# Mutating a minibinder against a Bet v I/Major latex protein

Target, a Bet v I/Major latex protein domain-containing protein from Brassicaceae: MEEASRAEQWQGKVSVTLLKAKADQIWPLFTDFFNLNKWLPTIRTCYGIYGEPGCIRFCSGSGSGWSKEKLVAVDPVERVMRYEIVESNIGFESYVSTVKVSPRGEVGDVDGCVVEWSFTVDPVRGMSLDGLVKSYEEALGVITKNMEESLF

Starting minibinder, 73 residues: MTLKEKMEEVEAREDLSEEEKEEEKVRLLRAKLEEKSGGGGEEDEALVALFEFMSAFGAFSQLRAELYDELDQ

Backbone model:
Amino acid sequence: MEEASRAEQWQGKVSVTLLKAKADQIWPLFTDFFNLNKWLPTIRTCYGIYGEPGCIRFCSGSGSGWSKEKLVAVDPVERVMRYEIVESNIGFESYVSTVKVSPRGEVGDVDGCVVEWSFTVDPVRGMSLDGLVKSYEEALGVITKNMEESLF
Amino acid sequence: MTLKEKMEEVEAREDLSEEEKEEEKVRLLRAKLEEKSGGGGEEDEALVALFEFMSAFGAFSQLRAELYDELDQ
């Protein structure tokens, strides 16, 4: 029996291809979990709340919205990390997200990389799934552009 | 005037800083929610918090415009 989907969770996936920065250069910037606001500066506050295991970062913007996000898995070989929102005031429930950083070629490191960012979440009041996916795509673009510029 | 039209007027104000525009947009959102629901619920506060947090993703004006259209129904 196949696993049945019982929840009407939203699923989304976005990606960006970087032409210069290699996967080994980008990956550590994502795993530097408490420094997200270096790359996405509209996050005004980002800092660690307790460390290992299950590092939690507190993120907020310019207003009253915030989230506490737990780093739940890191695979440095595949360059995959997973985090969850464990508490928020923005109505994100059952939120899980994955970031994967891949080389562009099959053999060795070639210039550039691909960053994939995916999520599952219960439907969010006041948003559409398409709107949320688009917002993630824009945010990933900003994050990765700033990361690549910092390297060169 | 619809909520969407009011928000467009705020965005066009050259006499307001970006922070002042955001504050006014929050005020307009709260007023609209009060009109529709009688005010003050925890669900409405979560929606305001989310609205403010949307700006953290890099000026998601289209996402907010869809919300305005929904509330203007």
């Amino acid at each position: 029996m196949e696993e049945a989907s019982r929840a009407e969770q939203w699923q989304g996936k976005v990606s960006v291809t970087l032409l210069k920065a290699k996967a080994d250069q980008i990956w550590p910037l994502f795993t530097d979990f408490f420094n997200l606001n270096k790359w996405l500066p509209t996050i005004r506050t980002c800092y660690g709340i307790y460390g290992e295991p299950g590092c939690i970062r507190f993120c907020s913007g310019s207003g009253s919205g915030w989230s506490k996000e737990k780093l739940v898995a890191v695979d440095p070989v595949e360059r995959v990390m997973r985090y969850e929102i464990v508490e928020s005031n923005i109505g994100f429930e059952s939120y899980v997200s994955t970031v994967k950083v891949s080389p562009r070629g099959e053999v060795g490191d070639v210039d550039g990389c691909v960053v994939e960012w995916s999520f599952t979440v219960d439907p969010v009041r006041g948003m559409s799934l398409d709107g949320l996916v688009k917002s993630y795509e824009e945010a990933l673009g900003v994050i990765t552009k700033n990361m690549e510029e910092s390297l060169f | 005037m619809t909520l969407k039209e009011k928000m467009e007027e705020v965005e066009a104000r050259e006499d307001l800083s970006e922070e002042e525009k955001e504050e006014e947009k929050v005020r307009l959102l709260r007023a609209k929610l009060e009109e529709k629901s009688g005010g003050g619920g925890e669900e409405d506060e979560a929606l305001v918090a989310l609205f403010e947090f949307m700006s953290a993703f890099g000026a998601f004006s289209q996402l907010r415009a869809e919300l305005y259209d929904e509330l203007d129904q």

The site combines target loops around Thr42, Ser64, Ile90 and Met127 with a helix bearing Ser135 and Ala139. The binder faces it with helices 3 and 4 and their connecting loop. All structures and binding outcomes here are predicted, not measured.

Each candidate is compared with the parent sequence, the best design so far. Mutated residues are the binder's, and their contact partners are the target's.

## Ser55Asn+Ala59Gly

Problem: Ser55 in helix 3 grazes Thr42, and loop residue Ala59 grazes Glu138. Which direction does predicted affinity move with Ser55Asn+Ala59Gly?

Solution: Downward. No reliable complex emerges. Such light contacts explain little, though glycine may loosen the loop.

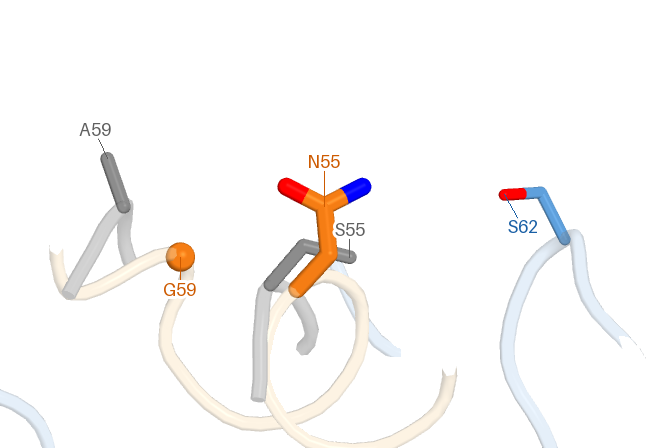
Ser55Asn+Ala59Gly with target Ser62, showing old side chains in gray, new ones in orange and target residues in blue. The close-ups each come from a single predicted structure, whose polar contacts are dashed; the discussion ignores those that don't recur across predictions.

## Glu52Arg+Ala59Ile

Problem: Glu52 in helix 3 rests on Gly63 and hydrogen-bonds to Ser64's backbone and side chain. Ala59 skims Glu138. Up, down or flat: how does Glu52Arg+Ala59Ile affect predicted binding?

Solution: Sharply down. The binder's placement becomes uncertain. Arginine's side chain cannot accept hydrogen bonds as glutamate's does, which may contribute.

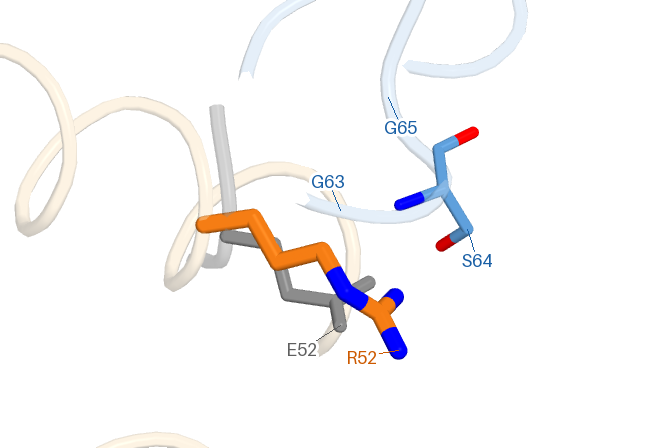
Glu52Arg, overlaid on the parent's pose, with target Gly63, Ser64 and Gly65.

## Leu50Lys+Phe57Arg

Problem: Leu50 in helix 3 nestles against Ile90, Phe92 and Met127, while loop residue Phe57 meets Ala139. Determine whether predicted binding rises after Leu50Lys+Phe57Arg.

Solution: No, it falls steeply, with no dependable binding mode. Both mutations bring charge to nonpolar contacts, where shedding water is probably costly.

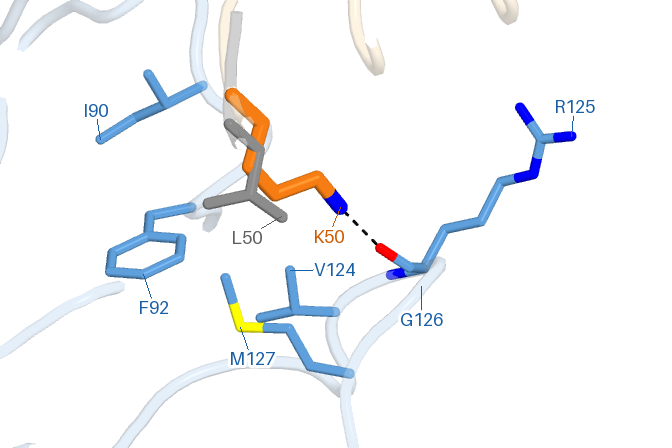
Leu50Lys with target Ile90, Phe92 and Met127.

## Val26Ile+Leu50Arg

Problem: Val26 in helix 2 has no lasting target contact, while Leu50 occupies the hydrophobic patch. Can I order Val26Ile+Leu50Arg without expecting to lose binding?

Solution: No, binding likely drops. The docking is unresolved, and charge beside Ile90 and Met127 is the likelier cause.

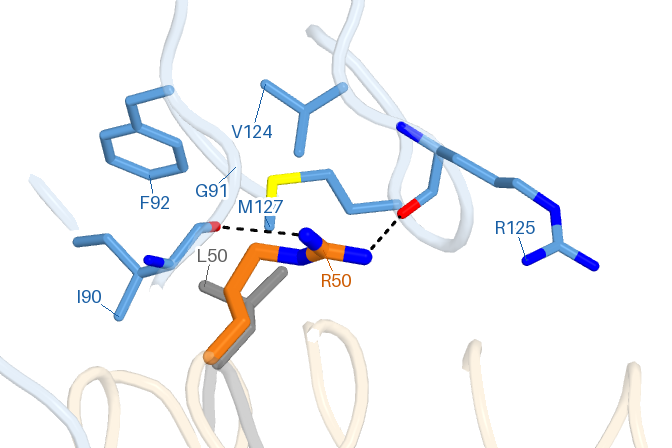
Leu50Arg with target Ile90, Phe92 and Met127.

## Glu52Ser+Ala56Asn

Problem: Glu52 bonds to Ser64. Ala56, ending helix 3, touches Thr42 and Ile43, and its backbone hydrogen-bonds to Thr42. Is Glu52Ser+Ala56Asn a stronger or weaker predicted binder than the parent sequence?

Solution: Weaker. Ser52 keeps Gly63 but loses Ser64, probably being too short. Asn56 touches Thr42 and bonds to Ser62, but gives up Ile43 and the backbone bond.

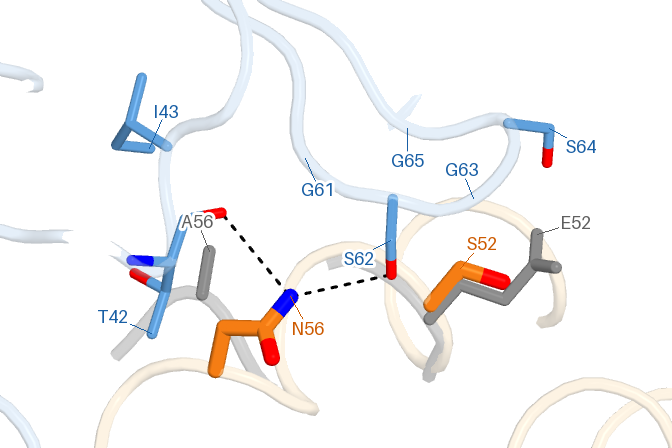
Glu52Ser+Ala56Asn with target Thr42, Ile43, Ser62 and Ser64.

## Ala56Val+Phe60His

Problem: Ala56 sits against Thr42 and Ile43, and Phe60 in helix 4 against Ser135. Which way does predicted affinity move with Ala56Val+Phe60His?

Solution: Upward, and this becomes the parent sequence. Val56 keeps Ile43 and the backbone bond to Thr42, while His60 makes no steady contact. Binder Phe57 gains Ser135 and Tyr136, and binder Met54 leaves Met127. Valine's extra nonpolar bulk may suit Ile43, but either mutation could be responsible.

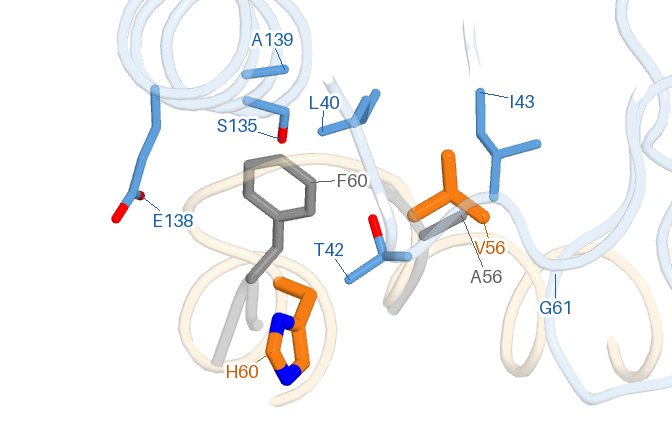
Ala56Val+Phe60His with target Thr42, Ile43 and Ser135.

## Ala49Gly+Glu52Val

Problem: Ala49 in helix 3 touches Asn89, and Glu52 bonds to Ser64. Up, down or flat: what does Ala49Gly+Glu52Val do to predicted binding?

Solution: Far down, with no convincing complex. Valine's side chain cannot hydrogen-bond, and glycine may weaken the helix.

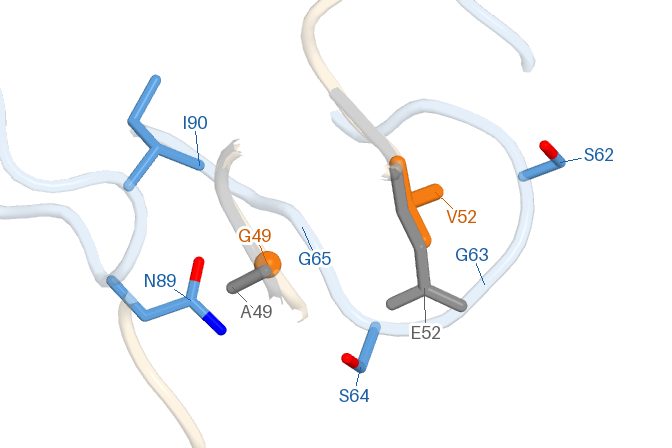
Ala49Gly+Glu52Val with target Ser64, Asn89 and Ile90.

## Leu47Gln+Leu67His

Problem: Leu47 in helix 3 lies against Arg125, and Leu67 in helix 4 brushes Gly126. Determine whether modelled binding rises after Leu47Gln+Leu67His.

Solution: No, it falls substantially. Gln47 only grazes Arg125, and His67 still brushes Gly126. Binder Leu50 loses Ile90, and binder Phe53 loses Ser60 and Trp66, suggesting that the polar replacements unsettle helix 3.

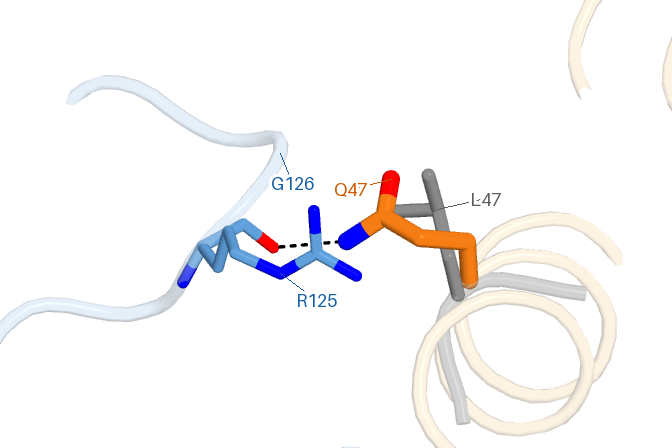
Leu47Gln with target Arg125 and Gly126.

## Glu52Gln+Leu67Ala

Problem: Glu52 bonds to Ser64, while Leu67 skims Gly126. Can I order Glu52Gln+Leu67Ala and expect to keep binding?

Solution: No, predicted binding drops heavily, and the placement is unreliable. Glutamine keeps glutamate's length, so charge may matter, though shortening Leu67 could also hurt.

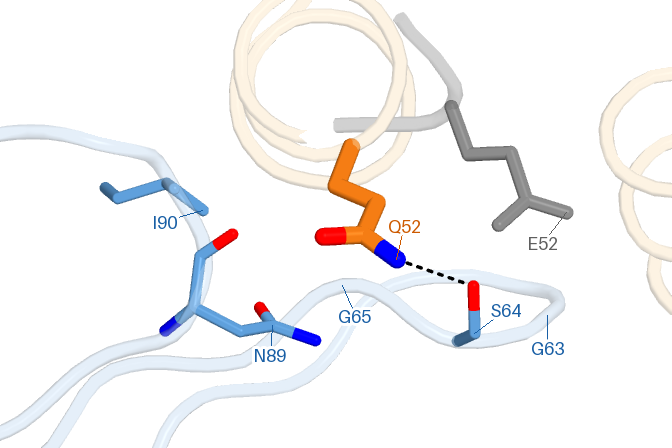
Glu52Gln with target Gly63, Ser64 and Gly65.

## Ser55Arg+Gly58Tyr

Problem: Ser55 grazes Thr42, and loop residue Gly58 lightly meets Ser135, Glu138 and Ala139. Is Ser55Arg+Gly58Tyr predicted to bind more strongly or weakly than the parent sequence?

Solution: Much more strongly, making it the new parent sequence. Tyr58 settles against Thr42 and Val142, while Arg55 only brushes Thr42 and Ser62. Binder Phe53 loses Ser60 and Trp66. The ring plausibly fills space between the target's loop and helix, although neither mutation is tested alone.

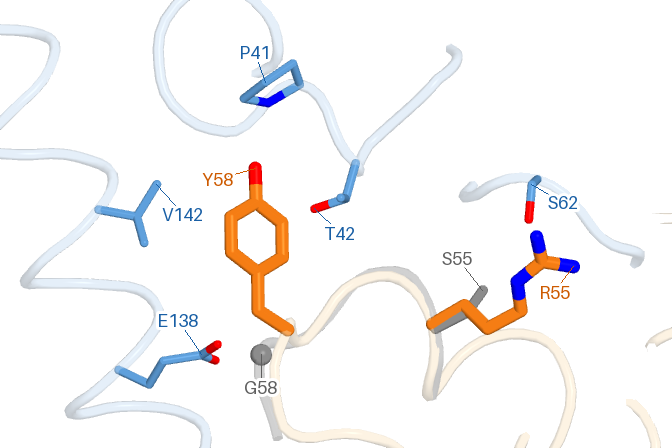
Ser55Arg+Gly58Tyr, with the old binder overlaid on the new pose, beside target Thr42, Ser62 and Val142.

## Glu43Ser+Glu52Leu

Problem: Glu43 in helix 3 hydrogen-bonds through its backbone to Arg125, and Glu52 bonds to Ser64. Which direction does computed affinity take with Glu43Ser+Glu52Leu?

Solution: Steeply downward, with no settled docking. Leucine offers Ser64 no polar partner, a likely cost.

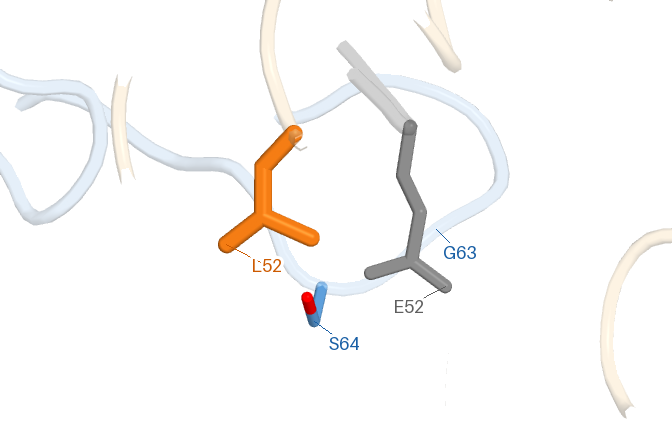
Glu52Leu, overlaid on the parent's pose, with target Gly63 and Ser64.

## Asp44Met+Tyr58Phe

Problem: Asp44 in helix 3 forms a salt bridge with Arg125, and Tyr58 contacts Thr42 and Val142. Up, down or flat: how does Asp44Met+Tyr58Phe affect modelled binding?

Solution: Far down. No trustworthy complex forms. Methionine cannot make the salt bridge, and removing tyrosine's hydroxyl may add to the loss.

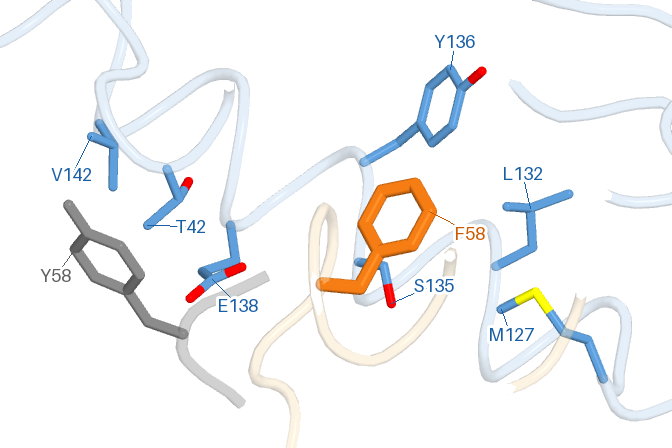
Tyr58Phe, overlaid on the parent's pose, with target Thr42, Ser135 and Val142.

## Ala49Val+Leu50Val

Problem: Ala49 touches Asn89, and Leu50 now contacts Ile90 and Met127. Determine whether predicted binding rises after Ala49Val+Leu50Val.

Solution: No, it falls sharply, leaving the binding mode unclear. Valine may be too short at 50, and adjacent beta-branched residues tend to destabilize a helix.

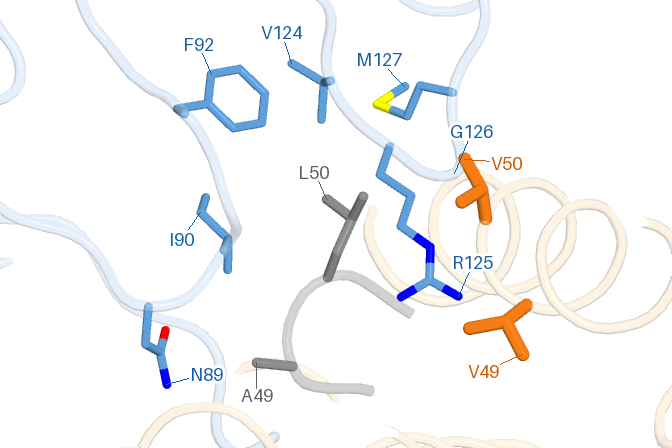
Ala49Val+Leu50Val, overlaid on the parent's pose, with target Asn89, Ile90 and Met127.

## Tyr58Phe+His60Tyr

Problem: Tyr58 rests on Thr42 and Val142, while His60 has no steady partner. Can I order Tyr58Phe+His60Tyr without expecting weaker binding?

Solution: No, a large drop is predicted. Phe58 shifts to Ser135 and Tyr136, and Tyr60 grazes Glu138. Binder Glu52, Phe53 and Met54 gain packing against Ser64, Trp66 and Met127 respectively, but binder Gln62 loses its hydrogen bond to Lys134. The hydroxyl may help position ring 58, though no hydrogen bond from it appears and Tyr60 could be responsible.

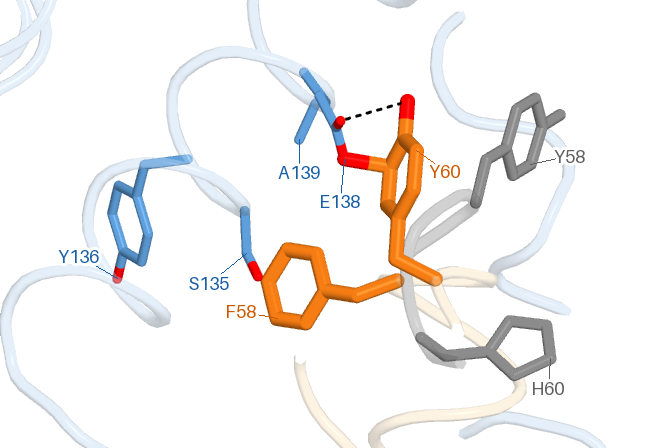
Tyr58Phe+His60Tyr, with the old binder overlaid on the new pose, beside target Ser135, Tyr136 and Glu138.

## Leu50Glu+Phe57Leu

Problem: Leu50 contacts Ile90 and Met127, and Phe57 leans on Ser135. Is Leu50Glu+Phe57Leu a stronger or weaker predicted binder than the parent sequence?

Solution: Much weaker, with no credible placement. The hydrophobic patch seems to suit negative charge no better than positive, and leucine lacks phenylalanine's flat face.

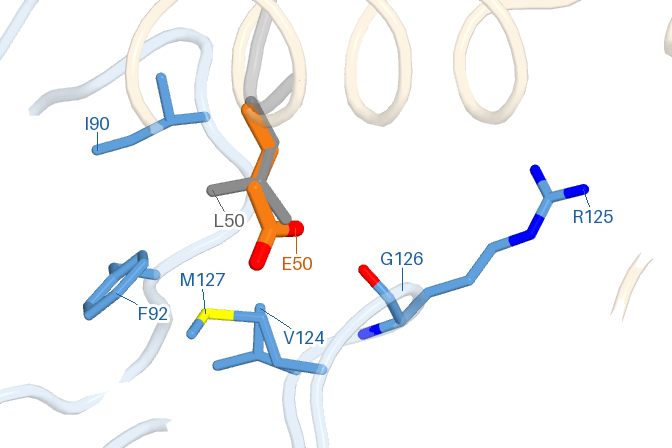
Leu50Glu, overlaid on the parent's pose, with target Ile90, Phe92 and Met127.

## Asp44Glu+Phe57Ile

Problem: Asp44 pairs with Arg125, and Phe57 touches Ser135. Which way does predicted affinity move with Asp44Glu+Phe57Ile?

Solution: Strongly downward. The docking is uncertain although charge and hydrophobicity are conserved, so side-chain length or shape probably matters at one or both positions.

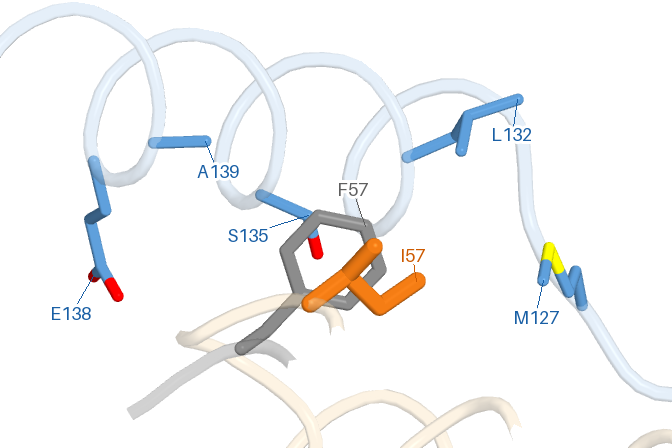
Phe57Ile with target Met127, Leu132 and Ser135.

## Leu33Phe+Glu43Ser

Problem: Leu33 in helix 2 grazes Arg125, to which Glu43's backbone bonds. Up, down or flat: how does Leu33Phe+Glu43Ser affect computed binding?

Solution: Far down, without a reliable complex. Serine could keep a backbone bond, so the contacts do not explain this. Losing charge near Arg125 or crowding the binder's fold are possibilities.

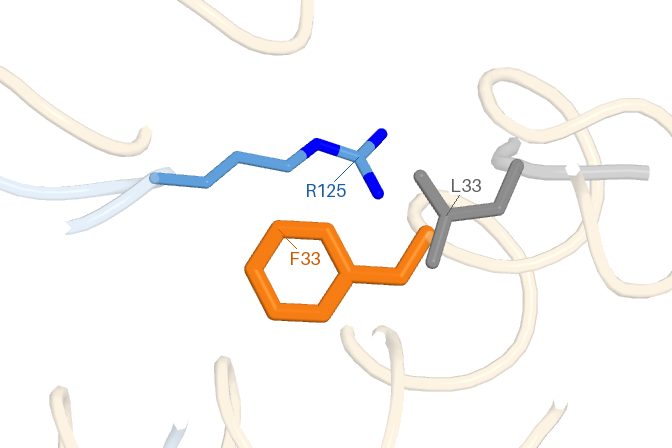
Leu33Phe, overlaid on the parent's pose, with target Arg125.

## What the target wants

The best design carries Ser55Arg+Ala56Val+Gly58Tyr+Phe60His. It has a confidently modelled interface and is predicted to bind far better than the start.

Final sequence: MTLKEKMEEVEAREDLSEEEKEEEKVRLLRAKLEEKSGGGGEEDEALVALFEFMRVFYAHSQLRAELYDELDQ

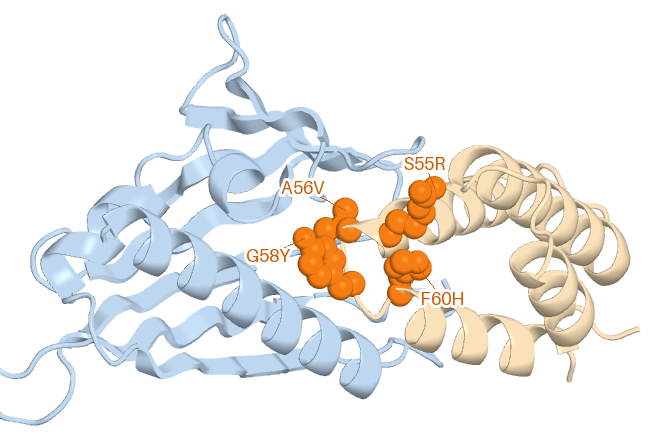
The final complex, with the target pale blue, the binder pale orange and side chains that differ from the start as orange spheres.

Because mutations come in pairs, single-position preferences are inferences. Along helix 3, the predictions favor binder Glu43, Asp44 and Leu47 around target Arg125, a small Ala49 beside Asn89, hydrophobic Leu50 and Phe53 against Ile90, and Glu52's carboxylate at Ser64. Farther along, they favor nonpolar Val56 at Ile43, aromatic Phe57 at Ser135, and Tyr58 between Thr42 and Val142.

Binder Ala59 and Gln62 add hydrogen bonds to Glu138 and Lys134, and binder Leu63 covers Met127 and Gly131. Arg55 and His60 accompany the gains but contribute little direct contact.

The predictions argue against charge or a shorter side chain at binder position 50, replacing Glu52 or Asp44, removing Phe57's ring or Tyr58's hydroxyl, and making Leu47 and Leu67 polar.